An antibody Fv against a Bradyrhizobium DUF2635 protein

An arginine, set between a leucine and an aspartate in a helix, marks the site considered here on a DUF2635 domain-containing protein from an unclassified Bradyrhizobium. Nothing is measured in the laboratory: the structures are predicted, and each effect is judged by how a model rates the interface.

Target sequence: MKNVFVKPARDADGNPMLVRDPQTMTPLDPAGEWKPLSQFWSRRLRDADVIEAAASPATVIAPPASPAQPLG

Starting Fv: VH: EVQLVESGGGVVQPGRSLRLSCAASGFTFSENNMHWVRQAPGRGLEWVAVIFPLGLITHYVDSVKGRFTISRDNSKNTLYLQMNSLRAEDTAVYFCASAIRSGGILEEYWGQGTLVTVSS VL: DIQMTQSPSSLSASVGDRVTITCRASQSISDDLNWYQQKPGKAPNLLIFAANSLQSGVPSRFSGSGSGTEFTLTISSLQPEDFAAYYCLQDNSYPYTFGQGTRLEIK

A model of the two together, with the target as the first chain:
């Protein structure tokens, strides 16, 4: 499964929208995170709740986060 | 204001190539999925292709796979459709479209279309 | 690929009538069904998204219903500006697919 780097879209006030990962139950980091292109994340991209972005060099040097494997 | 303007349509012979452009303004082009949709004269709508913001993820309708290439140049705010090995059944008005969030509200925008006629 | 079968292909009606247009999907698409209106020589306009959500600026006489494989667009009281073509679109999975359209004509 492909992975995409995504960050929340912004609401009317310019604040990051709250988007929770259904596997971890944690909010998507406003700076972005790597996510699998699952049905859930494909729908968030379709609806522009999240946007695809280029990963920053700082996020590349962080250790891989757990969980290592989403259900989808 | 959001604007999408297609160009590059024309009359071409079967087997030839044509490149369409969609010039975008009034929004952050580099953050949005972009689509091509076509409509043969007097006929219904057909979704053709999508390209994601970084240009790395694309999908196509089966009838154009291997012949059409969707691409984008985010530095020029322009979406492209390269159409090779054109056939009579590719004759249509081609629209570009996107769902765009502006001020927190998601709205769908379409260009006015550009006509491609493939005929001998 | 998911086929969308739209009915009827054409419909004649009078101002003030209630009309319904139906789309069937060849497999479940959850609520990932959109309805569009198109007038001659113009790009389509989104009316309904997510099966039953009214797009901003669309009159409340338009409504959508259904989930899974069967979906309905209803116009509760036709106005002169509603005579147009109507299309459903599934955006559950690529490739996206439209129904073949319904022409709504004045009787």
């Amino acid at each position: 499964m492909k992975n995409v780097f995504v960050k929340p879209a912004r609401d009317a006030d310019g604040n990051p929208m709250l988007v929770r990962d259904p596997q971890t139950m944690t909010p998507l980091d406003p700076a972005g995170e790597w996510k699998p292109l699952s049905q859930f994340w494909s729908r968030r991209l379709r609806d522009a709740d999240v946007i695809e972005a280029a990963a920053s060099p700082a996020t590349v040097i962080a250790p891989p986060a757990s969980p290592a494997q989403p259900l989808g | 204001e959001v604007q999408l303007v297609e160009s590059g349509g024309g009359v071409v012979q079967p087997g030839r190539s044509l490149r369409l452009s969609c010039a975008a303004s009034g929004f952050t082009f580099s953050e949005n999925n972009m689509h091509w949709v076509r409509q043969a004269p007097g006929r219904g709508l057909e979704w053709v292709a999508v390209i994601f913001p970084l240009g790395l993820i694309t999908h196509y309708v089966d009838s154009v796979k291997g012949r059409f290439t969707i691409s984008r140049d985010n530095s020029k705010n322009t979406l492209y459709l390269q159409m090779n090995s054109l056939r009579a059944e590719d004759t249509a008005v081609y629209f570009c479209a996107s769902a765009i969030r502006s001020g927190g509200i998601l709205e769908e925008y379409w260009g006015q279309g550009t006509l491609v006629t493939v005929s001998s | 690929d998911i086929q969308m079968t739209q009915s009827p292909s054409s419909l004649s009606a009078s101002v003030g009538d209630r009309v319904t247009i139906t789309c069937r999907a060849s497999q479940s698409i959850s609520d990932d069904l959109n309805w569009y209106q198109q007038k001659p020589g113009k790009a389509p306009n989104l009316l309904i998204f997510a099966a039953n959500s009214l797009q901003s600026g669309v009159p409340s006489r338009f409504s959508g219903s259904g989930s899974g494989t069967e979906f309905t667009l209803t116009i509760s009281s036709l106005q002169p500006e509603d005579f147009a073509a109507y299309y459903c679109l599934q955006d559950n999975s690529y490739p996206y697919t439209f129904g073949q359209g319904t022409r709504l004509e004045i009787k």

Numbering is sequential along each chain. Antibody residues carry the prefix VH or VL, and all others belong to the target. At the outset, VL Asp32 and VL Asp91 form salt bridges with that arginine, Arg46. VH Arg101 pairs with Asp49, while CDR-H2 lies against the strand at Glu52. Each trial is compared with the reference, the best design so far.

1. VH proline 53 to glutamine, together with VH glycine 104 to serine, scores far below the reference. In the starting design, the proline rests on Glu52 and the CDR-H3 glycine grazes the loop from Arg10 to Ala12. The variant cannot be placed with confidence. Both original residues have unusual backbone preferences, so either mutation might disturb a loop's shape.

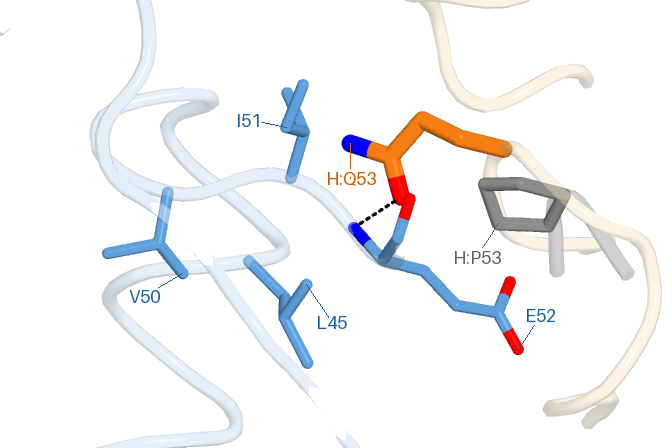
VH proline 53 to glutamine near Leu45, Val50, Ile51 and Glu52, with the old side chain gray, the new one orange and target residues blue. Dashes in these pictures mark polar contacts in a single prediction; some don't hold up in repeat predictions, and the text doesn't count them.

2. VH glycine 104 to phenylalanine also ranks far lower. The light contact with Arg10, Asp11 and Ala12 gives way to an uncertain binding mode. There may be no room for a ring here, or CDR-H3 may need the flexibility of glycine.

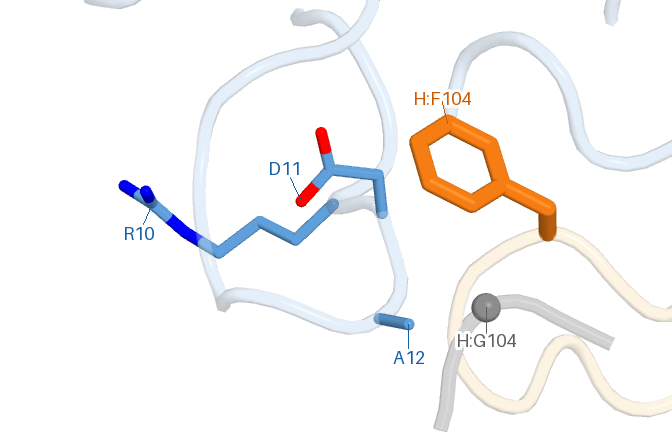
VH glycine 104 to phenylalanine, overlaid on the earlier pose beside Arg10, Asp11 and Ala12.

3. VH glycine 103 to alanine and VL tyrosine 96 to aspartate come out ahead in the prediction, and both are carried forward. The alanine brushes only Ala12, where the glycine also reached Asp11. In CDR-L3, a tyrosine that hardly met Arg46 becomes a carboxylate that forms a salt bridge with it. VL Asp32 and VL Asp91 give up their bridges to Arg46 and engage Arg43 more fully. Sharing the acids between the arginines plausibly explains the gain, although neither mutation is tested alone.

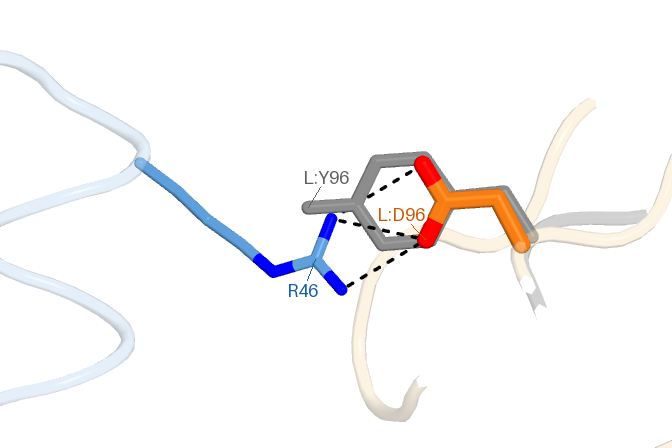
VL tyrosine 96 to aspartate beside Arg46.

4. With VH glutamate 31 to asparagine, the design scores below the reference. Both side chains lie against Ile51 from CDR-H1, while VH Phe52 shifts its packing from Glu52 to Leu45. That shift, or the loss of a negative charge near Lys7, may account for the decline.

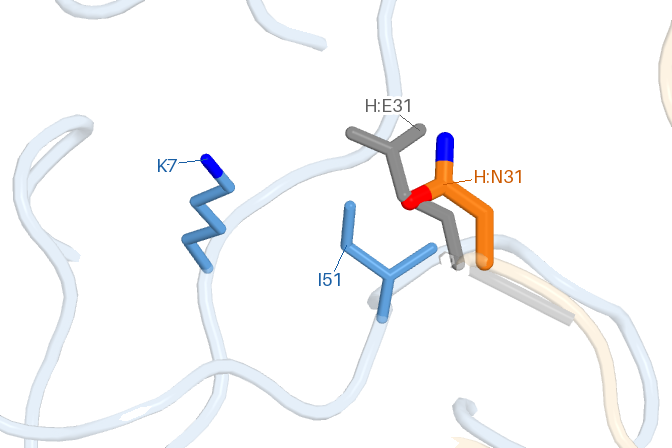
VH glutamate 31 to asparagine with Lys7 and Ile51.

5. VH phenylalanine 52 to leucine ranks higher and becomes the reference. The ring packed against Glu52, whereas the leucine only skims it and Leu45. Elsewhere, VL Asn92 gains a backbone hydrogen bond to Gln39, and VH Leu54 loses contact with Ala54. The local contacts offer no clear explanation, though a smaller side chain may let the Fv settle differently.

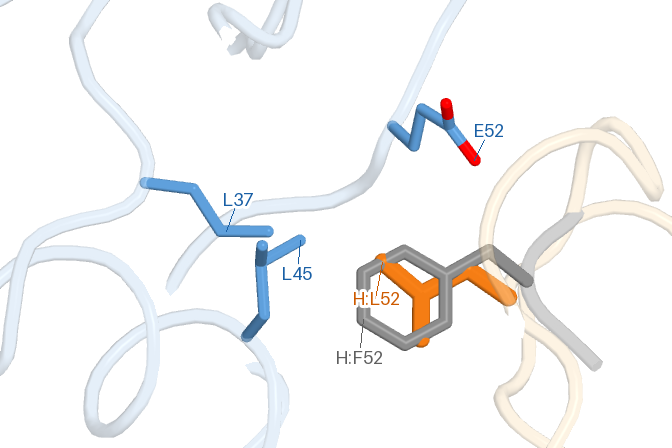
VH phenylalanine 52 to leucine among Leu37, Leu45 and Glu52.

6. Combining VH leucine 52 to isoleucine with VH leucine 106 to aspartate leaves the design far behind. No reliable complex emerges. In the reference, VH Leu106 leans on Asp47 from CDR-H3, so an aspartate there could be repelled. Isoleucine, which branches closer to the backbone than leucine, could also fit poorly beside Leu45 and Glu52.

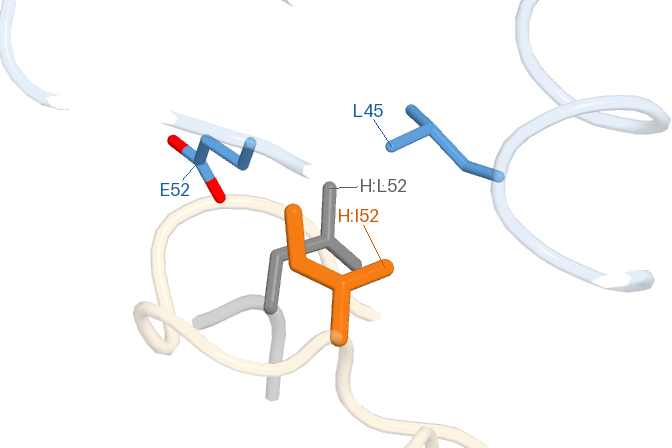
VH leucine 52 to isoleucine with Leu45 and Glu52.

7. VH asparagine 33 to aspartate, paired with VH leucine 52 to isoleucine, scores far below the reference. The asparagine sat at the edge of Leu45 and Arg46, but the variant's placement is too uncertain to show new contacts. Isoleucine is common to this trial and the previous one, which casts suspicion on it without isolating its effect.

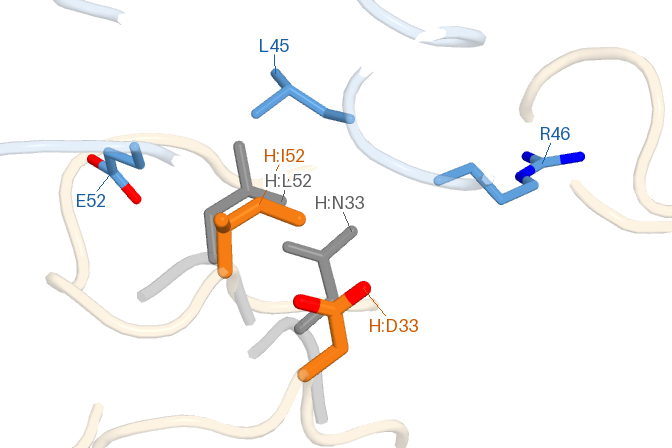
VH leucine 52 to isoleucine and VH asparagine 33 to aspartate near Leu45, Arg46 and Glu52.

8. VL aspartate 32 to methionine and VL tyrosine 94 to threonine together rank far lower, and the model finds no convincing arrangement. Methionine cannot reproduce the CDR-L1 salt bridge to Arg43, and threonine offers much less surface than the CDR-L3 ring that lay against Arg46. Either loss could be responsible.

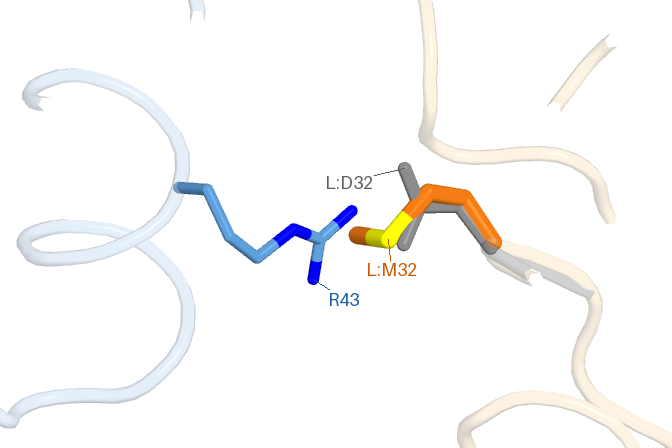
VL aspartate 32 to methionine, superimposed on the earlier pose next to Arg43.

9. On its own, VL aspartate 91 to tyrosine falls far behind in the prediction. This CDR-L3 aspartate forms a salt bridge with Arg43 and backbone hydrogen bonds with both arginines. With tyrosine, the docking is no longer dependable. A bulky neutral ring probably both removes the charge pairing and crowds the helix.

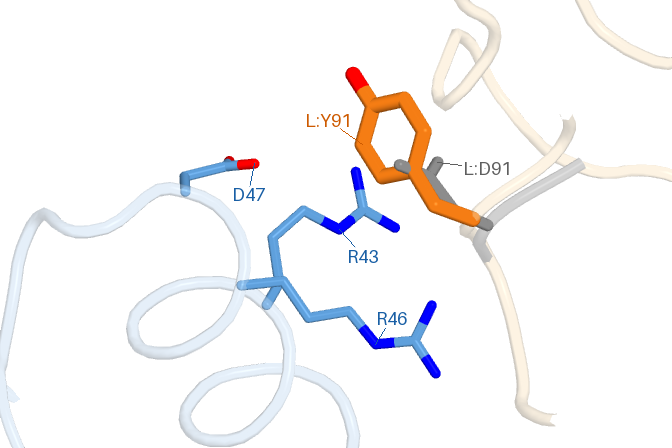
VL aspartate 91 to tyrosine with Arg43, Arg46 and Asp47.

10. VH leucine 56 to aspartate scores above the reference and is retained. The CDR-H2 leucine had no consistent partner, and the aspartate lies near Glu52, a pairing of like charges that would not be expected to help. However, VH Asn33 gains a hydrogen bond to the Leu45 backbone, VH Leu52 packs against Glu52, and VH Leu54 recovers Ala54. The benefit therefore seems indirect, perhaps through better seating of the loop.

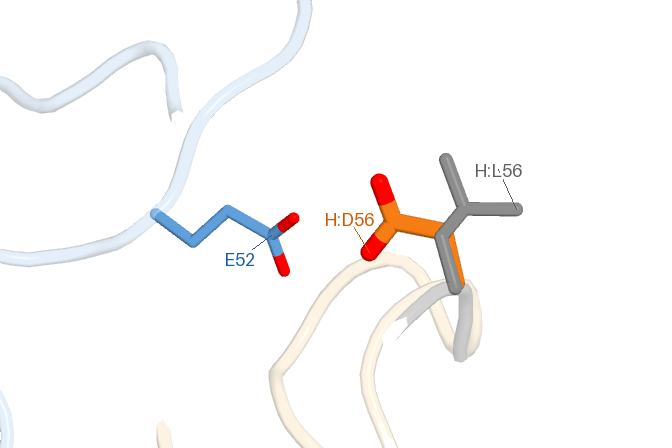
VH leucine 56 to aspartate near Glu52.

11. VH alanine 99 to lysine, with VH serine 102 to leucine, ranks higher, and the pair enters the reference. Neither original CDR-H3 residue holds a lasting contact, nor does the new leucine. The lysine reaches Asp47 to form a salt bridge, although it also approaches the positive Arg43. That bridge is the likelier source of the gain, but an effect of the leucine on the loop cannot be excluded.

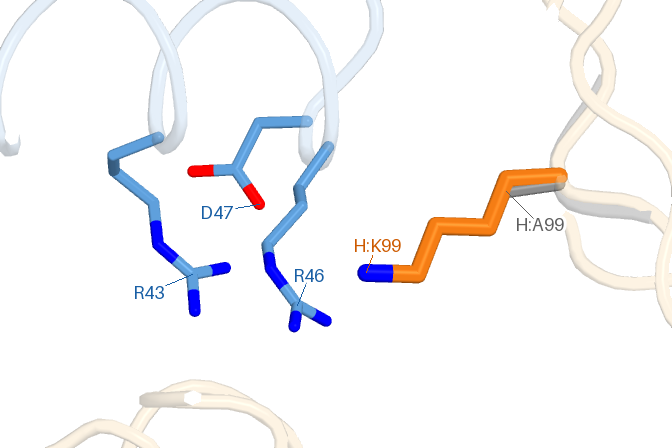
VH alanine 99 to lysine with Arg43, Arg46 and Asp47.

12. VL tyrosine 94 to aspartate comes out behind. Packing against Arg46 is exchanged for a salt bridge, and VL Asp91 now lies close to the similarly charged Asp47. New contacts from VL Asp91 to Arg46 and from VH Asp56 to Lys2 do not compensate. Since VL Asp96 already pairs with Arg46, a ring alongside the arginine may be worth more than another acid.

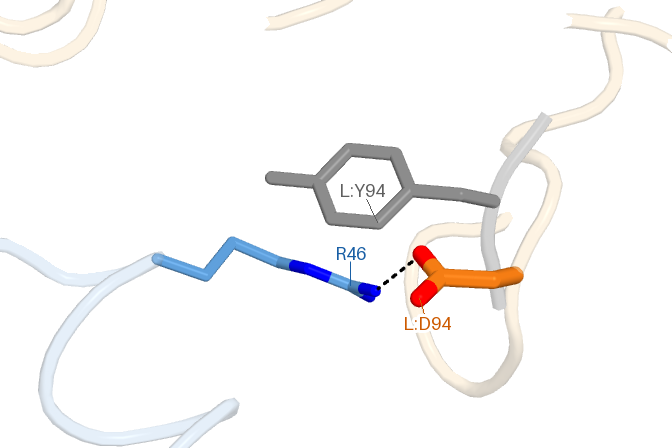
VL tyrosine 94 to aspartate beside Arg46.

13. VL asparagine 92 to aspartate scores level with the reference and is not adopted. The asparagine is in marginal contact with Gln39, Arg43 and Arg46, and the aspartate with the arginines alone. No salt bridge forms, which may be why the added charge brings nothing.

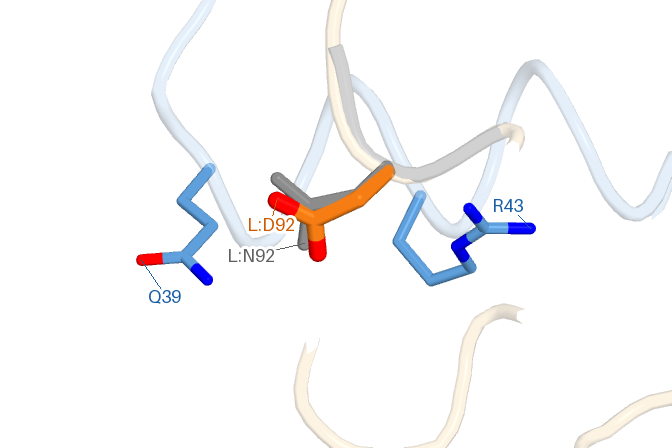
VL asparagine 92 to aspartate near Gln39 and Arg43.

14. Changing VH leucine 106 to tyrosine ranks the design lower. Leucine packs against Asp47, whereas the larger tyrosine scarcely reaches it. The flat ring presumably fits this space less well than a compact aliphatic side chain.

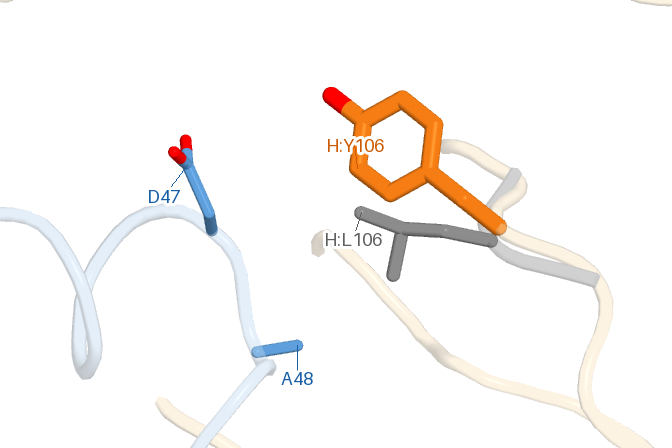
VH leucine 106 to tyrosine with Asp47 and Ala48.

15. VH asparagine 33 to methionine ranks about even, so the reference stands. A hydrogen bond to the Leu45 backbone is traded for packing against Leu45 and Arg46. VL Asn92 gains a backbone hydrogen bond to Gln39, while VH Glu31 loses a salt bridge to Lys7. The changes appear to cancel.

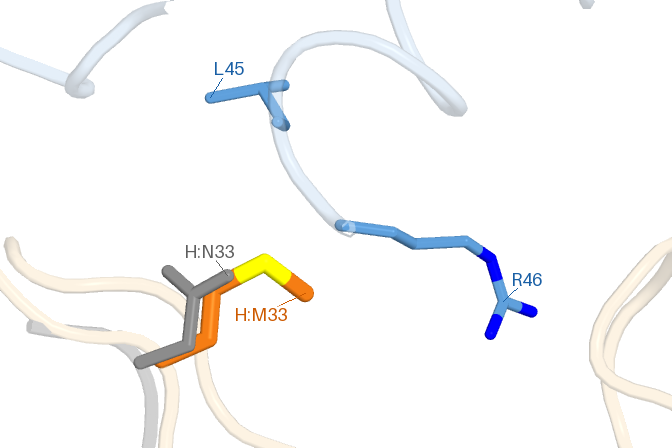
VH asparagine 33 to methionine with Leu45 and Arg46.

The best design overall is the one from trial 11, which scores far above the start and has a confidently predicted interface. It carries VH Leu52, VH Asp56, VH Lys99, VH Leu102, VH Ala103 and VL Asp96.

Final Fv: VH: EVQLVESGGGVVQPGRSLRLSCAASGFTFSENNMHWVRQAPGRGLEWVAVILPLGDITHYVDSVKGRFTISRDNSKNTLYLQMNSLRAEDTAVYFCASKIRLAGILEEYWGQGTLVTVSS VL: DIQMTQSPSSLSASVGDRVTITCRASQSISDDLNWYQQKPGKAPNLLIFAANSLQSGVPSRFSGSGSGTEFTLTISSLQPEDFAAYYCLQDNSYPDTFGQGTRLEIK

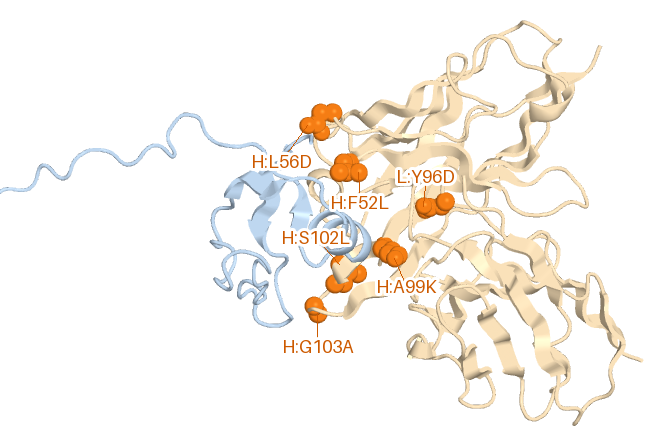
The final complex, with the target pale blue, the Fv pale orange and side chains that differ from the start as orange spheres.

Against this target, the predictions favor matching the charges of the helix while preserving close packing. Arg43 is met by acids at VL 32 and VL 91, and Arg46 by an acid at VL 96 and a ring at VL 94. Asp47 is served by a lysine at VH 99 and a leucine at VH 106, and VH Arg101 pairs with Asp49 in the neighboring loop. Along the strands, the preferred design has VH Glu31 by Lys7 and Ile51, with VH Leu52, VH Pro53 and VH Leu54 against Glu52. Aspartate outranks leucine at VH 56, while VH 33 tolerates either asparagine or methionine.

The predictions disfavor aromatic rings at VL 91, VH 104 and VH 106, asparagine at VH 31 and, less certainly, isoleucine at VH 52. Further acid around the arginines is not rewarded: it makes no difference at VL 92 and lowers the ranking when it displaces the ring at VL 94.